Student: The target is an Smr domain-containing protein, or possibly one domain of it: MQIIDLHGVSHRDVYGMIEKPCVDGDIPFVVITGKSNTMKKIVSQIVATFGLHTKEKLGNTGRLIVCEDQPTV
The starting binder is a minibinder of 91 residues: SSSFSSSAEDRELIKELKKLIKKLKRRHKKKNDEKVDKIDAVDEAADDGDGDDADEKLDKLLRELHEINKEYNKKLRKLYKLIKELEKALS

Here is the predicted structure of the unmutated complex.
């Protein structure tokens, strides 16, 4: 499972770093965002353009998991 | 599709499509950077002001950034598809 570390990365550079695994289909992958809600929102809107979703585990608020499947109800 | 394209014409077309991709990437980076700069300004203002108002501005800017990225993905995918078809014809 690929890990992309965005800690200390400028928001303007995020798209280029997320694009490659999304285009290549290397799903799922982990994005280390830190606690910034803005960074999490930027990542989420990017992956949404590829039809992907993000998950955040309890106790691991500095990370997003990018996946193909929506949570089932 | 044309069955009479020469290899030289196809190679030139691929070269032109790659130029268009470079221009598209530069335009996208400009639009992305402009929108991100506004997002960053809202974040900085939120530290000094009302968080509810800043959240609403941030959500609007993020929706606009999403549309910029969506349009870019659509155009880029079309250009790469054309290049792949031409490269296949050359092989």
């Amino acid at each position: 499972m690929q890990i992309i570390d965005l800690h200390g990365v400028s928001h303007r550079d995020v798209y280029g770093m997320i694009e490659k695994p999304c285009v290549d289909g290397d799903i799922p992958f982990v994005v280390i965002t830190g606690k910034s809600n803005t960074m999490k929102k930027i990542v989420s809107q990017i992956v949404a353009t590829f039809g992907l979703h993000t998950k955040e585990k309890l106790g691991n608020t500095g990370r997003l998991i990018v996946c193909e499947d929506q949570p089932t109800v | 599709s044309s069955s009479f394209s020469s290899s030289a014409e196809d190679r030139e077309l691929i070269k032109e499509l790659k130029k268009l991709i470079k221009k598209l990437k530069r335009r996208h980076k400009k639009k992305n950077d402009e929108k991100v700069d506004k997002i960053d300004a809202v974040d900085e203002a939120a530290d000094d002001g009302d968080g509810d108002d800043a959240d609403e501005k941030l959500d609007k800017l993020l929706r606009e950034l999403h549309e910029i990225n969506k349009e870019y993905n659509k155009k880029l995918r079309k250009l790469y598809k054309l290049i792949k078809e031409l490269e296949k014809a050359l092989s």
Where does it sit?

Tutor: Its two helices lie across a helical surface that includes target H11, R12, Y15, T38, K41, Q45, T49 and F50. Every structure and binding outcome here is computed, and nothing is measured.

Student: The first trial makes the binder replacements N32Y and Y80H. Good or bad for binding?

Tutor: Good, by prediction, so this becomes the parent sequence, the best so far. N32 hydrogen-bonds to the backbone of target R12. Y32 bonds to the backbone of H11 instead and packs against R12 and Y15, while binder K29 picks up the R12 backbone. Position 80 makes no steady contact either way, so the added aromatic packing is the likelier cause.

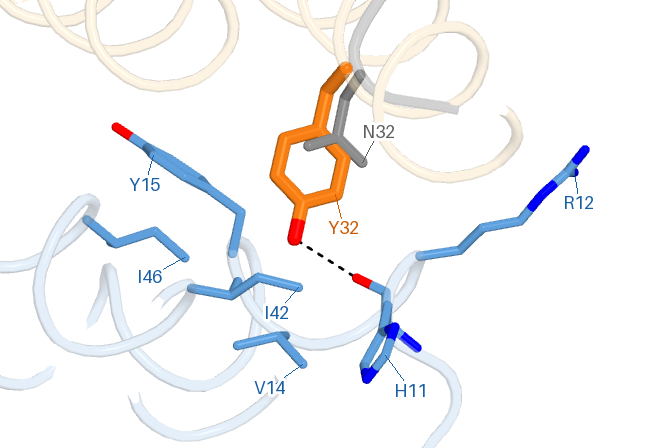
Binder N32Y, old side chain gray and new orange, with target H11, R12 and Y15 in blue. Dashes in these pictures mark polar contacts in a single prediction; only those that persist from model to model count as bonds in the text.

Student: After R26K, N69D and N73V, does the binder hold the target more or less avidly?

Tutor: More avidly, the model suggests, and all three carry forward. N73 touches only target F50, whereas V73 packs against T49 too, plausibly because a small nonpolar branch suits their methyl group and ring. D69 rests on target Y15 as N69 does, and position 26 stays out of contact.

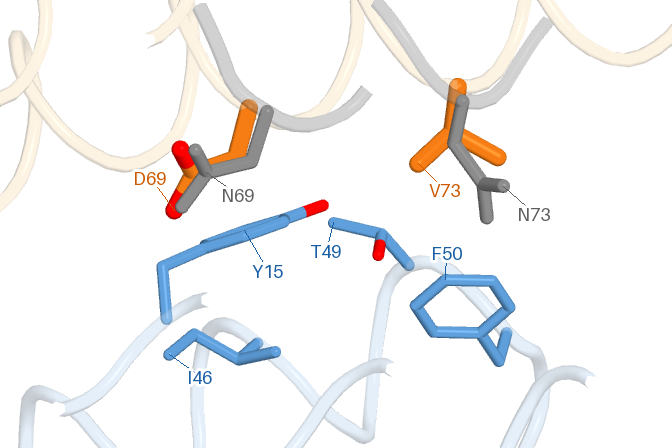
Binder N73V and N69D with target Y15, T49 and F50.

Student: Do D33Q, D37Y and L58E sacrifice binding strength?

Tutor: No, predicted strength is about the same, and the parent sequence stays. Q33 adds a hydrogen bond to the backbone of target R12, and E58 adds one to T38. Those may offset the losses: D37's salt bridge to R12, K29's backbone bond, and a salt bridge from binder K25 to target E19.

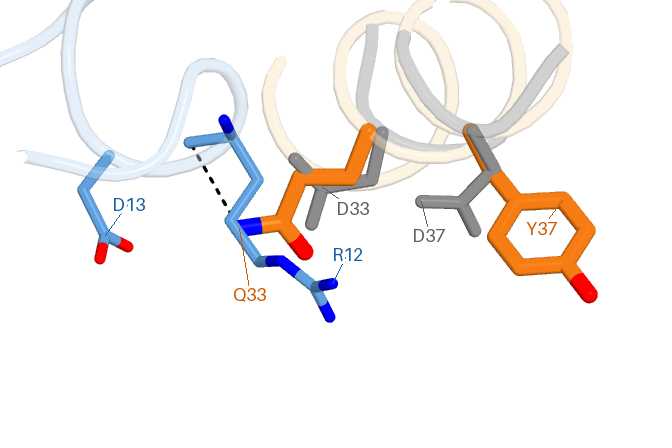
Binder D33Q and D37Y with target R12 and D13.

Student: Are D33E, L62E and V73Q tolerated without loss of affinity?

Tutor: No, predicted affinity falls steeply, and no reliable complex emerges. In the parent sequence, D33 lies against target R12, L62 against K41, and V73 against T49 and F50. Making the last two polar may spoil that packing, even though glutamate complements lysine's charge.

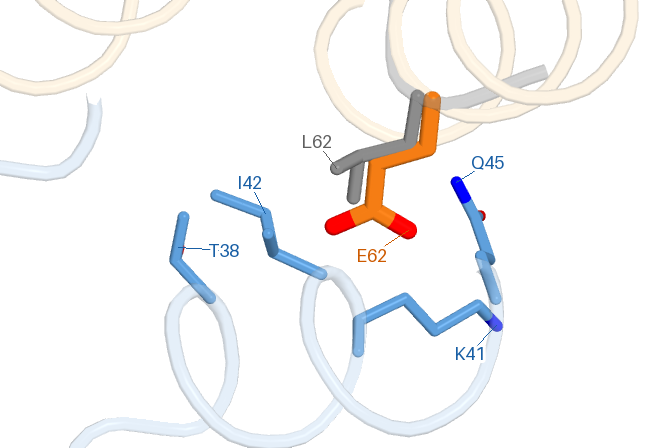
Binder L62E, overlaid on the parent sequence's pose, with target T38, K41, I42 and Q45.

Student: What happens to binding with K25M, Y32L and D69P?

Tutor: It is expected to deteriorate badly, leaving the binder's placement uncertain. Methionine cannot keep the salt bridge to target E19, and leucine cannot make tyrosine's hydrogen bond to H11. Proline may also distort the second helix where it meets target Y15.

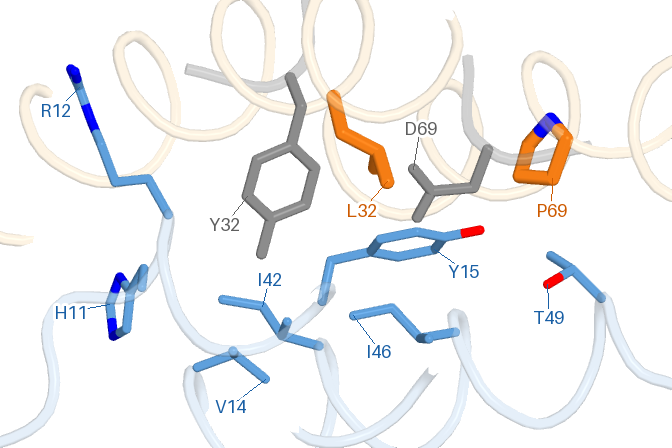
Binder Y32L and D69P with target H11, R12, Y15 and T49.

Student: Claim: the variant with H66Y and Y72H binds about as well as the parent sequence. True or false?

Tutor: True, as modelled, so neither is kept. Y66 extends histidine's packing on target Q45 to T49, and binder H80 reaches target V23. The smaller H72 still touches target Y15 and hydrogen-bonds to E19, but no longer packs against E19. Gain and loss may cancel.

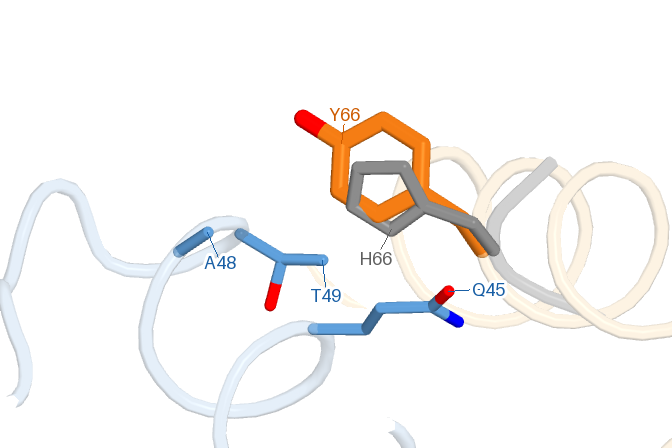
Binder H66Y with target Q45, A48 and T49.

Student: Good or bad for binding: D33Y, V36E and K70Y?

Tutor: Very bad, in the prediction, with no dependable pose. D33 and V36 both lie against target R12, V36 also touches H11, and K70 only grazes T49. A bulky ring at 33 or a charge replacing valine could disrupt that fit.

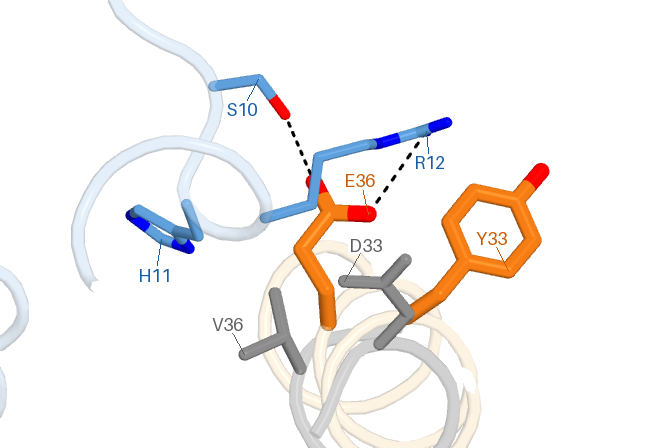
Binder V36E and D33Y with target S10, H11 and R12.

Student: With Y32E, D33G and L58N, is binding more or less avid?

Tutor: Far less avid, by computation, and the binder finds no convincing position. The ring against target R12 and Y15 disappears, as does D33's contact with R12, and glycine tends to loosen a helix. L58 hardly touches target T38, making it a weaker suspect.

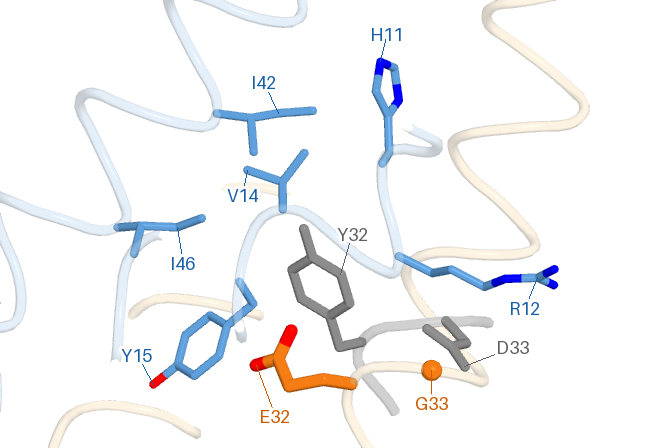
Binder Y32E and D33G with target H11, R12 and Y15.

Student: Is strength sacrificed by Y32R, D33I, D37L and D40N?

Tutor: Yes, a great deal of predicted strength. R32 keeps contact with target Y15 but loses H11 and R12. I33 still packs on R12 and N40 still bonds to H11, but the D37 and K25 salt bridges and K29's bond vanish. Swapping acids out and arginine in probably suits the positive R12 poorly.

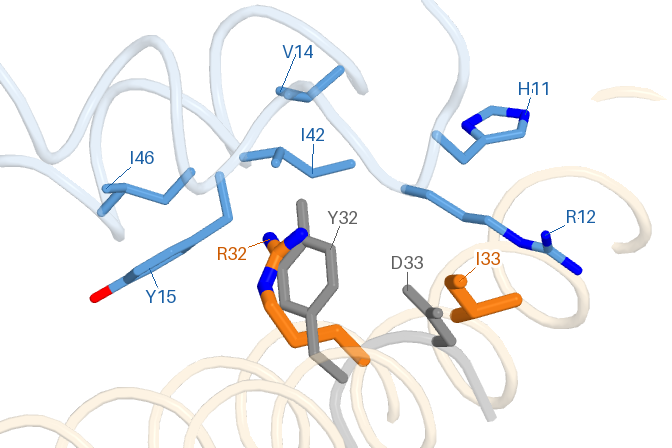
Binder Y32R and D33I with target H11, R12 and Y15.

Student: Can the binder tolerate H28R, Y32I and Y72L without losing affinity?

Tutor: No, modelled affinity drops sharply. R28 trades packing on target Y15 for a salt bridge to E19, which K25 loses. I32 touches only Y15, L72 loses both Y15 and E19, and K29 and D33 leave R12. New contacts with target T38, K41 and I42 apparently cannot make up for removing three rings around Y15.

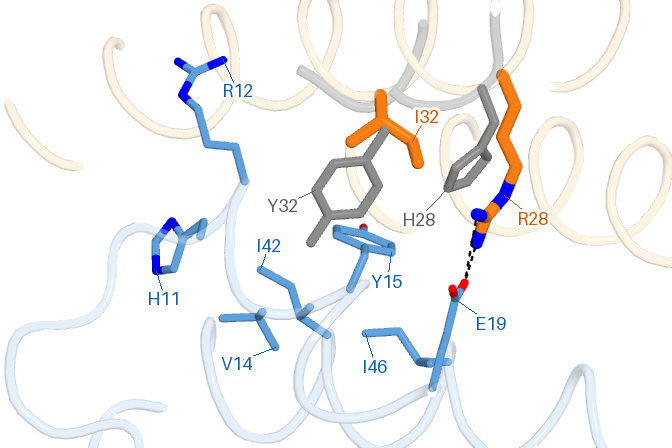
Binder Y32I and H28R with target H11, R12, Y15 and E19.

Student: How does binding respond to K29R, V36A, I39V and L62N?

Tutor: It is predicted to weaken greatly, with no trustworthy pose. Alanine offers less surface than V36 to target H11 and R12, and asparagine is a polar substitute for L62 against K41. Those are my suspects, though K29's bond to R12 and I39's faint touch on T38 may also change.

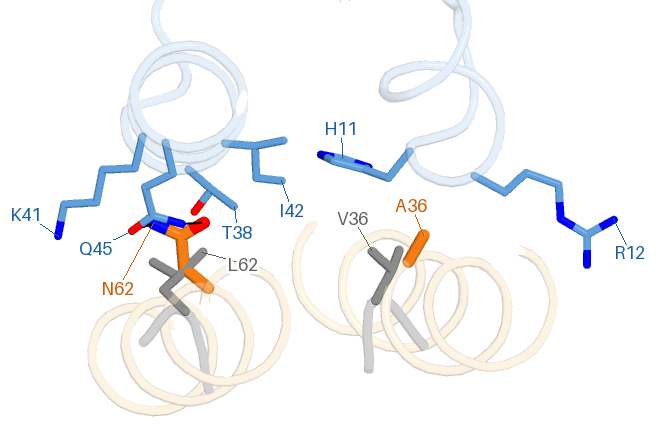
Binder L62N and V36A with target H11, R12, K41 and Q45.

Student: Claim: E34A, D43L, H66Y and R77M leave binding about equal. True or false?

Tutor: False; this variant is predicted to bind better and becomes the parent sequence. L43 packs against target T38 where aspartate makes a hydrogen bond, and M77 settles onto F50, which arginine only brushes. Y66 again reaches T49, H80 meets V23, and position 34 makes no steady contact. Broader nonpolar packing is a plausible cause, but no single replacement can take the credit.

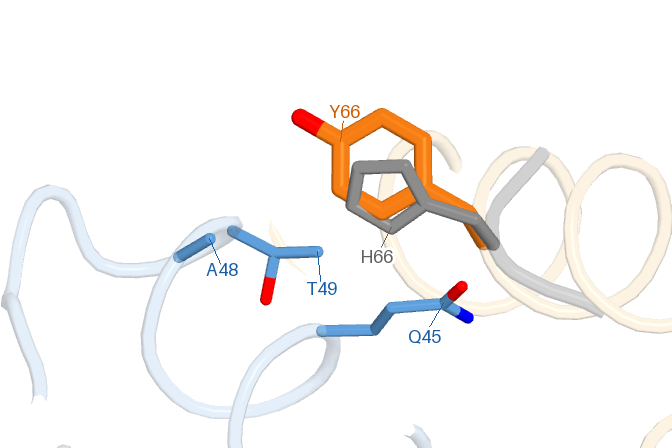
Binder H66Y with target Q45, A48 and T49.

Student: Are D37E, D59E, L62Y and K70R good or bad for binding?

Tutor: Neither, by prediction, so the parent sequence stands. Y62 keeps leucine's packing on target K41 and backbone bond to Q45, and adds a hydrogen bond to T38. E37 loses the salt bridge to R12, which again looks dispensable. Positions 59 and 70 make little or no contact, before or after.

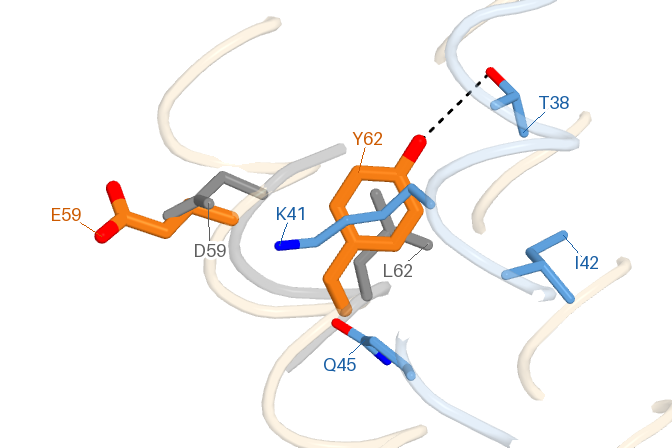
Binder L62Y and D59E with target T38, K41 and Q45.

Student: After D37I, D40T, Y66I and Y72T, more or less avid?

Tutor: Much less avid, as computed, and the pose is unresolved. In the parent sequence, D37 pairs with target R12, D40 bonds to H11, Y66 covers Q45 and T49, and Y72 meets Y15 and E19. Losing two rings probably hurts, and these beta-branched replacements tend to suit helices less well.

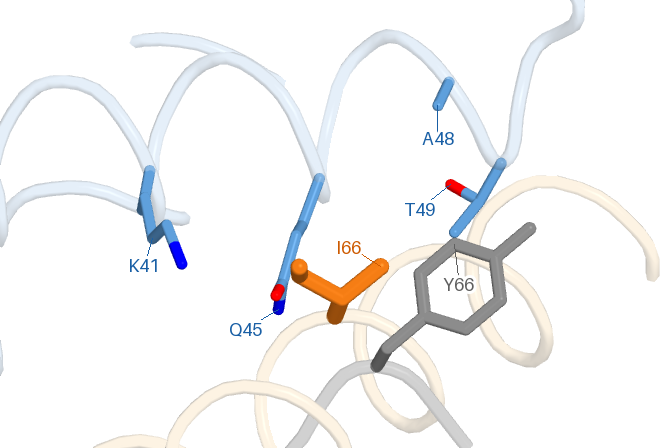
Binder Y66I, overlaid on the parent sequence's pose, with target Q45, A48 and T49.

Student: Do A8G, K15R and K88R cost binding strength?

Tutor: No, it is expected to hold level, and they are not kept. None of these binder positions steadily touches the target, before or after.

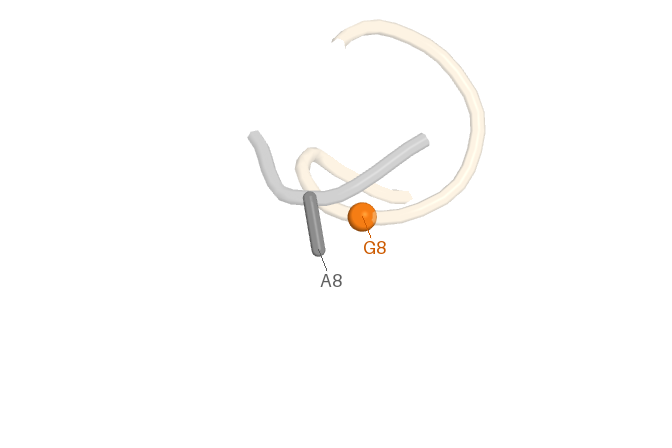
Binder A8G, with no target residue near enough to draw.

Student: Are D33Q, D37N, L43H and L62N tolerated without loss of affinity?

Tutor: No, the predicted loss is large. Q33 gains hydrogen bonds to target R12, but N37 gives up the salt bridge. H43 leaves T38, N62 only skims K41 and Q45, and binder Y66 slips off Q45, although M77 reaches V23. Since D33Q and losing that bridge are tolerated in an earlier trial, the missing leucines are the likelier cause.

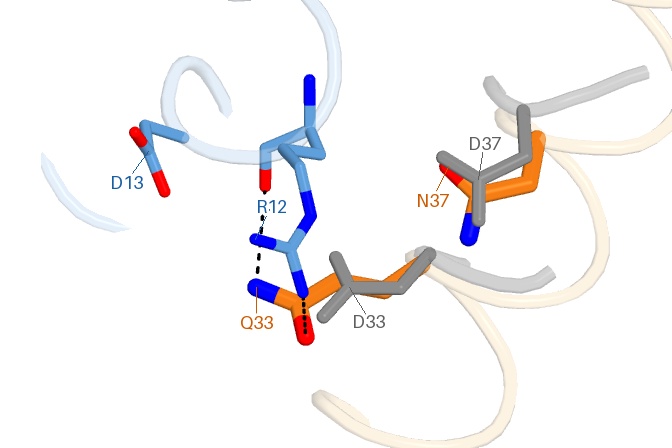
Binder D33Q and D37N with target R12 and D13.

Student: Which design is best overall?

Tutor: The one from the twelfth trial, which has a confidently modelled interface and is predicted to bind far better than the start. It carries R26K, N32Y, E34A, D43L, H66Y, N69D, N73V, R77M and Y80H: SSSFSSSAEDRELIKELKKLIKKLKKRHKKKYDAKVDKIDAVLEAADDGDGDDADEKLDKLLRELYEIDKEYVKKLMKLHKLIKELEKALS

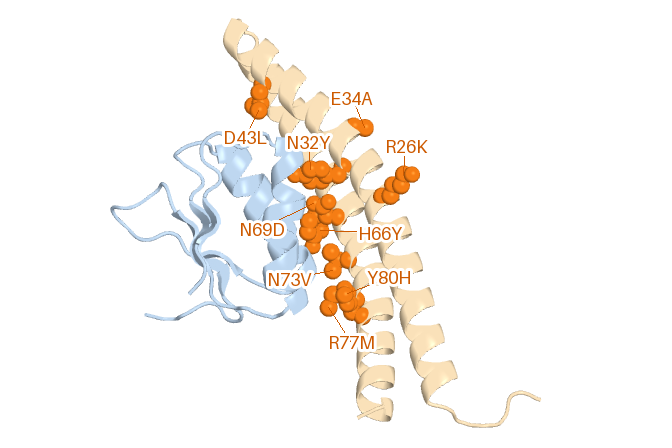
The final complex, target pale blue and binder pale orange, with side chains that differ from the start as orange spheres.

Student: What does this target want from a binder?

Tutor: The predictions favor rings around target Y15: binder H28, Y32, and tyrosine or histidine at 72, with the latter two positions also hydrogen-bonding to target H11 and E19. They favor nonpolar packing from binder V36 on H11 and R12, L43 on T38, and V73 and M77 on F50. Leucine or tyrosine suits position 62 against target K41, and Y66 spans Q45 and T49. Binder K25, K29, D37 and D40 supply polar links, though the first three can be traded for other contacts.

Avoid non-aromatic replacements at binder 32 and 72, glutamate or asparagine at 62, a smaller or charged residue at 36, and proline or glycine within the contacting helical stretches. Because replacements always come in groups, each of these preferences remains an inference.